# Shaping a minibinder for a Spo0A homolog

How can a small helical protein cover exposed hydrocarbon while accommodating the charges beside it? That is the problem at this site on the stage 0 sporulation protein A (Spo0A) homolog from Proteiniborus, where helices and loops present nonpolar side chains among acidic and basic ones.

Target sequence: MNPRVLCVDDQYGIRVLLKEILKSDYEVMTVETGEEAIENVWKFAPHVVILDMKLSKMKGTDVLKSIKEINCSIGTIILTGYQDSDLINEIKKSNPEKIIFKPFDIEQIKNSVKELVENSIENTQVS

Starting binder, 64 residues: QSSDDLLDALRAAYEELRREGRMSPEQRRIFRAMLREMERAPEDEPNEIFKRWLRNHPALRRLF

Predicted complex (target, then binder):
Amino acid sequence: MNPRVLCVDDQYGIRVLLKEILKSDYEVMTVETGEEAIENVWKFAPHVVILDMKLSKMKGTDVLKSIKEINCSIGTIILTGYQDSDLINEIKKSNPEKIIFKPFDIEQIKNSVKELVENSIENTQVS
Amino acid sequence: QSSDDLLDALRAAYEELRREGRMSPEQRRIFRAMLREMERAPEDEPNEIFKRWLRNHPALRRLF
């Protein structure tokens, strides 16, 4: 069974690009809202969530917090703009595993997903 | 290698966005021009090409 990755971004181009990059190695679901993301943490049970901070309805930091409360073993990768240092400090308080700045490097995303999937599988086996 | 992976993913994204009518004529023209540069300069870092085009083209930033 391929590991599962949930991508959350309200921009269609990003959702298509991330799916194309990851679909050969992972089962990929894309959603555009924080509400859909939280709902699909339950239904899709992702090993990794890639979460854009710029969402139209919910604060990305509230989405991140909700995901961690549901299952702290889910690897979280945050996509964010470089310009907002106050947002970066707020994001770090929620302890995401990775923060990737836009415009992002595709290899950085692929490597981060691989690392976090491996960590998620190891943690499940240890307990 | 990694340039092939990114170029291939961007080509697929272009075709899906075009098929779904999700690009303006300006966005389509700019996106194709970016793909052409990546195809013609395989020695350059494709992520740096992508970032430069995003920096220089607001119409492309609205897609990504």

All structures and outcomes here are computed, so a prediction, not an experiment, decides each comparison. Each step makes substitutions in the parent, the best binder so far.

## 1. A13L, E20W and K51M

Do A13L, E20W and K51M leave predicted binding unchanged? No, it falls sharply, and the parent stays.

In the parent, binder Ala13 and Glu20 graze target Val16 and Tyr12, respectively, while binder Lys51 rests against target Pro103. The variant cannot be placed reliably on the target, so contacts cannot identify the cause.

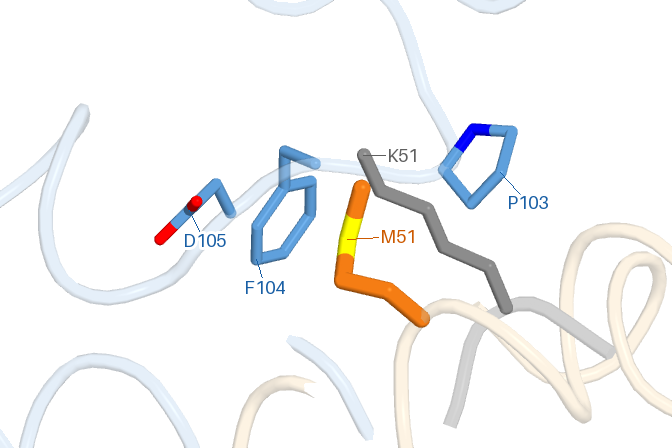
K51M beside target Pro103, Phe104 and Asp105, with the old side chain gray, the new one orange and target residues blue. Only one of the repeated predictions is pictured each time, with dashes for its possible hydrogen bonds; a bond that most other predictions lack is treated as absent in the text.

## 2. S2A, N47F and F64M

Is predicted binding preserved, improved or reduced following S2A, N47F and F64M? It is greatly reduced, and all three are dropped.

Binder Ser2 originally touches target Glu107, and binder Phe64 covers target Gly13, Ile14 and Leu17. Binder Asn47 hydrogen-bonds to target Asp105 and the Ile106 backbone. A phenylalanine side chain cannot make those bonds, but with no dependable model of the variant, that is only one possible cause.

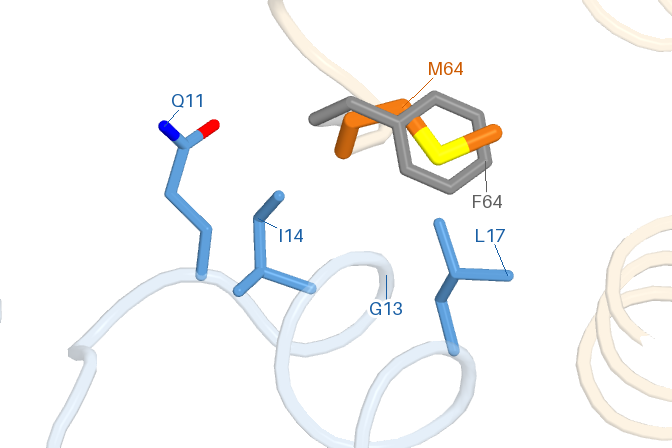
F64M, laid onto the parent's pose, near target Gln11, Gly13, Ile14 and Leu17.

## 3. R62A, L63F and F64Y

True or false: with R62A, L63F and F64Y, the binder is predicted to bind less well than its parent. True, by a wide margin, so the parent stands.

Binder Arg62 only brushes target Gln11, while binder Leu63 shares a backbone hydrogen bond with target Gly13. A larger residue 63 or a hydroxyl on ring 64 might disturb this close approach, though the new arrangement is uncertain.

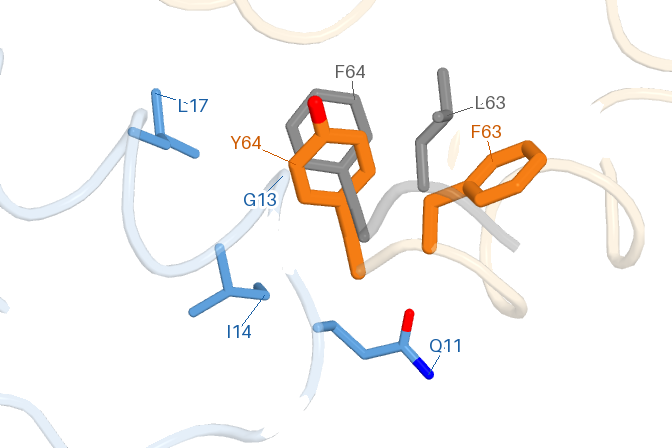
F64Y and L63F near target Gln11, Gly13, Ile14 and Leu17.

## 4. E16V

Does E16V leave predicted binding unchanged? Yes, roughly, and the parent is retained.

Binder Glu16 hydrogen-bonds to target Tyr12 and lies against target Val16. Valine keeps only the latter contact, while binder Ala9 gains contact with target Glu20. The hydrogen bond appears either dispensable or compensated.

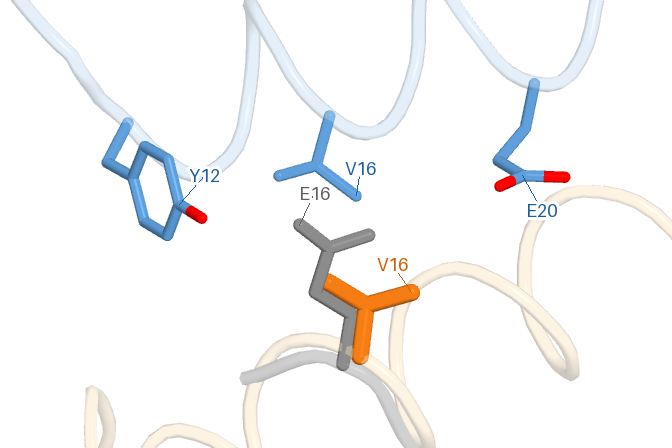
E16V beside target Tyr12, Val16 and Glu20.

## 5. S2D, R22E and F64Y

Do S2D, R22E and F64Y preserve, improve or reduce predicted binding? They reduce it severely and are discarded.

Binder Arg22 touches target Tyr12 near the like charge of target Arg15. Reversing its charge could ease repulsion, but S2D could create repulsion at target Glu107, and F64Y again brings a hydroxyl to a nonpolar patch. No trustworthy pose separates these effects.

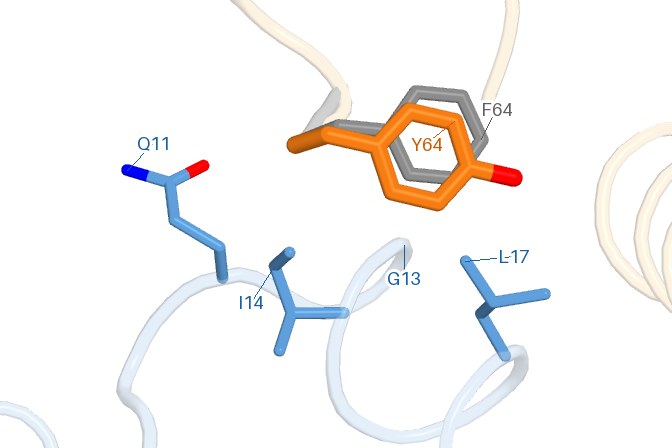
F64Y near target Gln11, Gly13, Ile14 and Leu17.

## 6. D5Y, E16P and N47F

True or false: D5Y, E16P and N47F weaken predicted binding. True, drastically, and none is kept.

The substitutions remove binder Asp5's salt bridge to target Lys110 and the hydrogen-bonding side chains of binder Glu16 and Asn47. Proline may also distort the binder's first helix. The modelled complex is too uncertain to tell which matters.

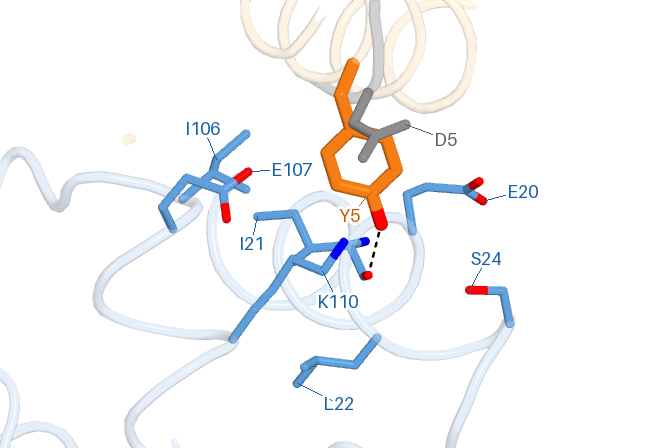
D5Y with nearby target residues, including Ile106, Glu107 and Lys110.

## 7. A12V and N47S

Is predicted binding preserved, improved or reduced after A12V and N47S? It is reduced, so the parent remains.

Binder residue 12 touches target Glu20 as either alanine or valine. Binder Ser47, however, loses asparagine's hydrogen bonds to target Asp105 and Ile106 and finds no stable partner. Serine may be too short, and gains elsewhere, including a backbone hydrogen bond from binder Phe64 to target Lys102, apparently do not compensate.

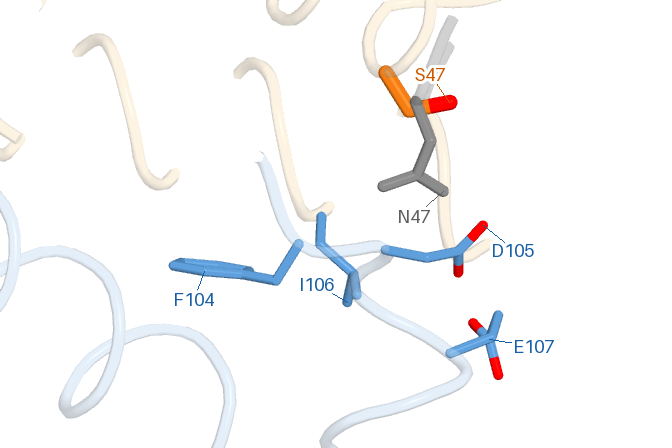
N47S beside target Phe104, Asp105, Ile106 and Glu107.

## 8. A13R, E20L and K51Q

True or false: with A13R, E20L and K51Q, predicted binding falls short of the parent's. True, far short, and the set is dropped.

These are the binder positions changed in step 1, and again no reliable complex emerges. Arginine in place of the small binder Ala13 might crowd target Val16, but its effect is not isolated.

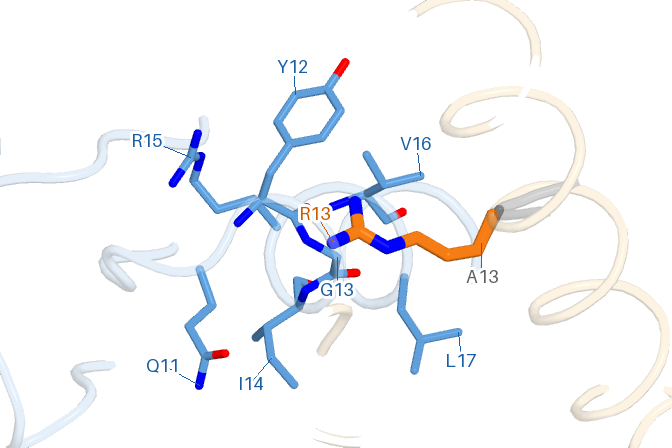
A13R, laid onto the parent's pose, beside target residues Gln11 through Leu17.

## 9. L6I, A13Q and E16R

Do L6I, A13Q and E16R leave computed binding unchanged? No, it drops steeply, and the parent stays.

Binder Leu6 originally meets target Ile106, while binder positions 13 and 16 face target Val16. Glutamine and arginine may suit that nonpolar neighbor poorly, although the variant's contacts cannot be established.

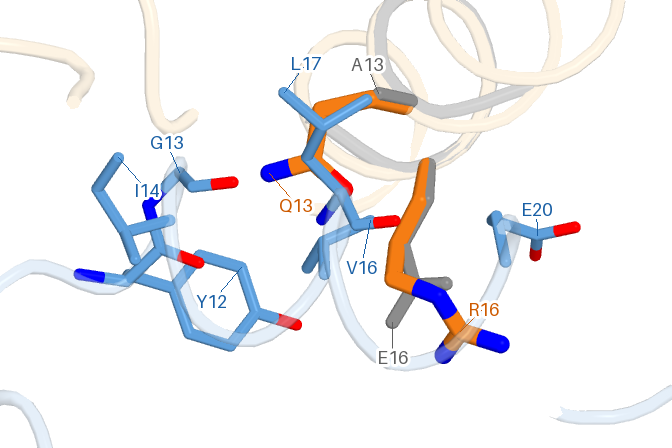
E16R and A13Q, laid onto the parent's pose, near target Tyr12, Val16, Leu17 and Glu20.

## 10. E16R, L63I and F64Y

Is predicted binding preserved, improved or reduced with E16R, L63I and F64Y? It is much reduced, and nothing carries forward.

These alter the binder's contact with target Tyr12 and Val16 along with its tail over target Gly13, leaving no credible pose. All three variants containing F64Y fare badly, which casts suspicion on the hydroxyl without isolating it.

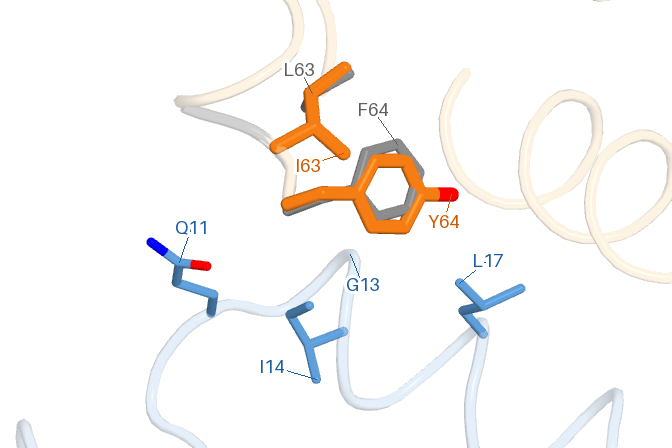
F64Y and L63I near target Gln11, Gly13, Ile14 and Leu17.

## 11. L10E and F64I

True or false: L10E and F64I lower predicted binding. True, heavily, so both are discarded.

Binder Leu10 and Phe64 both lie against target Leu17 in the parent. Burying a carboxylate there could be costly, and isoleucine offers less surface than a phenyl ring. Both explanations are inferences, since the variant's placement is unresolved.

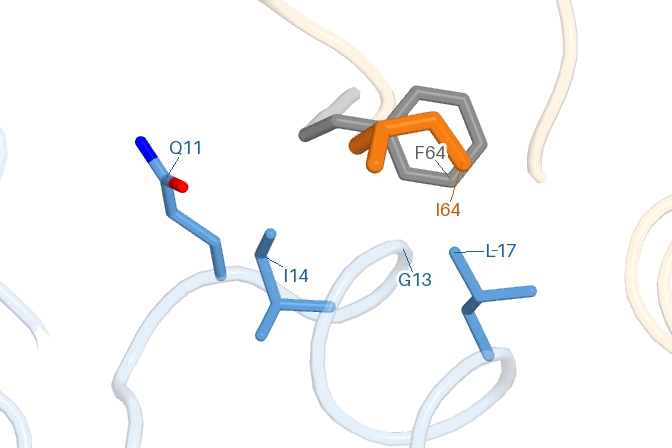
F64I near target Gln11, Gly13, Ile14 and Leu17.

## 12. A13V and L54V

Do A13V and L54V leave predicted binding unchanged? No, it goes up, and this variant becomes the parent.

Where binder Ala13 only grazes target Val16, valine nestles against both Val16 and Leu17 of the target. Binder residue 54 keeps its contact with target Pro103 despite shrinking. A compact nonpolar group at 13 plausibly fills a gap that longer residues overfill, though L54V may contribute.

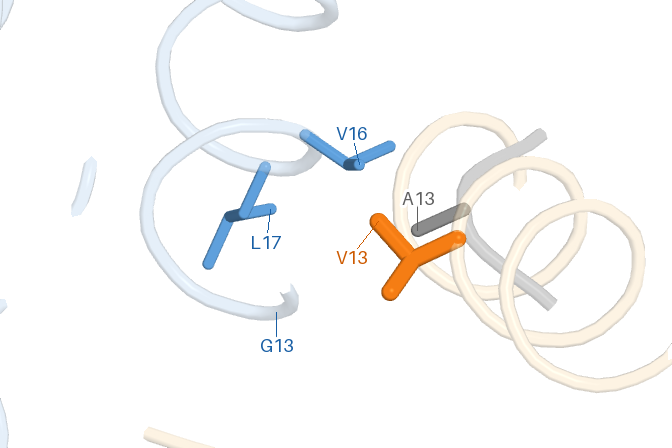
A13V beside target Gly13, Val16 and Leu17.

## 13. A9I, K51I and L63I

Is predicted binding preserved, improved or reduced following A9I, K51I and L63I? It is improved, and all three carry forward.

Binder Ile9 makes fuller contact with target Glu20 and Ile21 than alanine does. Binder Ile51 keeps lysine's contacts with target Pro103 and Phe104 and adds Asp105. This added packing may outweigh the losses: binder residue 63 gives up a backbone hydrogen bond, made to target Ile14 in this parent, binder Ser2 loses a hydrogen bond to target Glu107, and binder Leu10 leaves target Leu17.

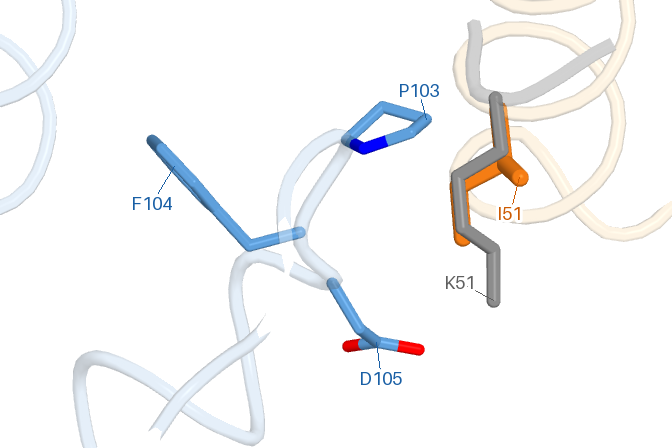
K51I beside target Pro103, Phe104 and Asp105.

## 14. L6A

True or false: with L6A, the binder is expected to bind less well than its parent. False; predicted binding improves, and L6A is kept.

Binder Leu6 sits against target Ile106, which alanine only just reaches. Binder Leu10 now meets Ile106, suggesting that trimming one side chain lets another, a helical turn away, settle in.

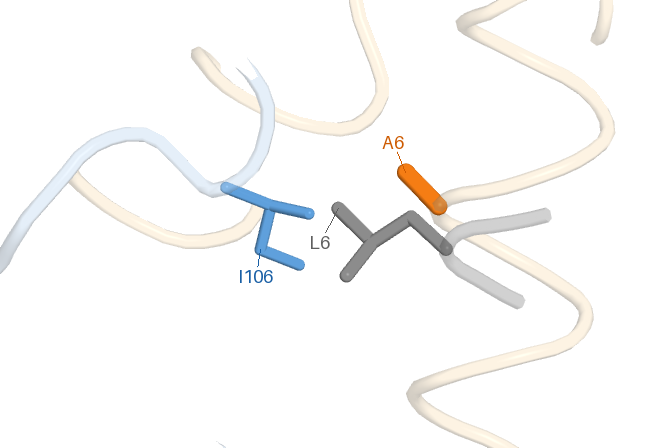
L6A beside target Ile106.

## 15. A12R, R22Q and P46Y

Do A12R, R22Q and P46Y leave predicted binding unchanged? No, it rises, giving a new parent.

Binder Arg12 retains alanine's contact with target Glu20 and adds a salt bridge to it, despite the nearby positive target Lys23. Binder Gln22 still touches target Tyr12, and binder residue 46 has no steady partner before or after. Elsewhere, target Lys110 trades its salt bridge with binder Asp5 for a backbone hydrogen bond with binder Asp4. The new charge pair is a plausible benefit, but it is not tested alone.

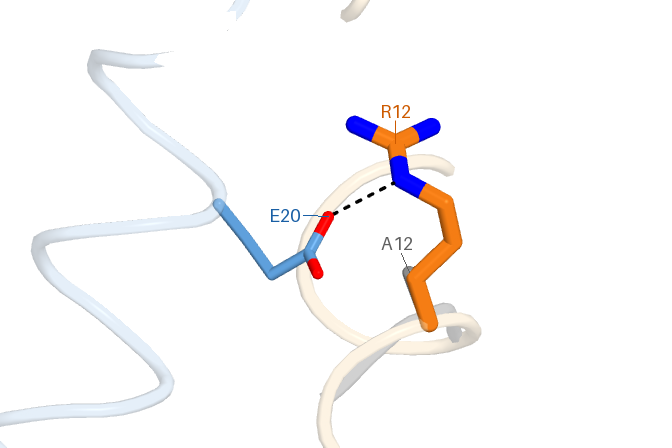
A12R beside target Glu20.

## 16. A6Q, N47M and R61S

Is predicted binding preserved, improved or reduced after A6Q, N47M and R61S? It is reduced, and the parent stands.

Binder Gln6 still meets target Ile106, and binder residue 61 still only skims target Gln11. Binder Met47 keeps contact with target Asp105 and Ile106 but loses the hydrogen bond to the Ile106 backbone, which may matter here as in step 7. Binder Phe50 and Ile51 also lose their packing against target Leu17 and Phe104, respectively.

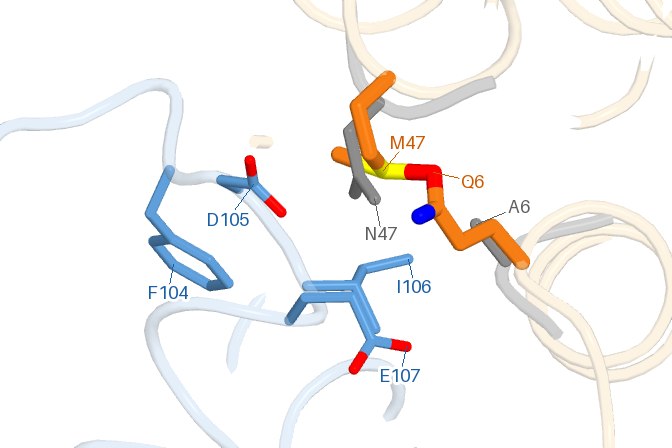
N47M and A6Q near target Phe104, Asp105, Ile106 and Glu107.

## What this target wants

The best design comes from step 15 and combines L6A, A9I, A12R, A13V, R22Q, P46Y, K51I, L54V and L63I. Its interface is modelled with confidence, and its predicted binding is far better than the starting binder's.

Final sequence: QSSDDALDILRRVYEELRREGQMSPEQRRIFRAMLREMERAPEDEYNEIFIRWVRNHPALRRIF

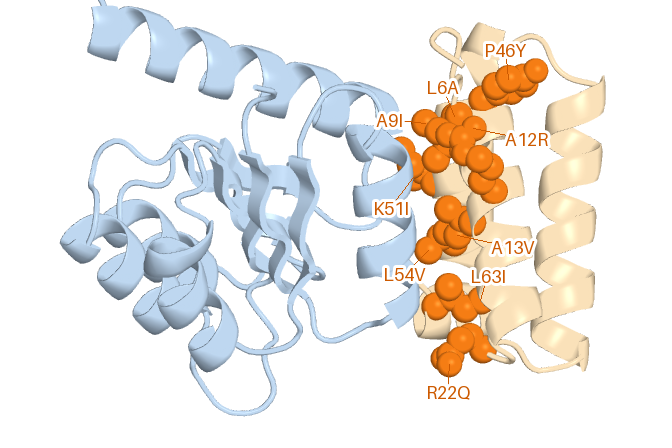
The final complex, with the target pale blue, the binder pale orange and side chains that differ from the start shown as orange spheres.

The predictions favor compact nonpolar side chains along the target helix: binder Val13 against target Val16 and Leu17, and binder Ile9 against target Ile21. Binder Phe50 and Phe64 add aromatic cover on target Leu17, with Phe64 also spanning target Gly13 and Ile14. Binder Ile51 and Val54 cover the target loop around Pro103, while a small residue at binder position 6 appears to let Leu10 reach target Ile106.

Among polar contacts, the favored designs keep binder Asn47 bonded to the target Ile106 backbone, and the best pairs binder Arg12 with target Glu20. Binder position 16 accepts either glutamate or valine.

The predictions argue against replacing binder Asn47 or Phe64, placing long side chains at 13, a charge at 10, or proline or arginine at 16. These cautions are tentative, because each comes from substitutions made in combination.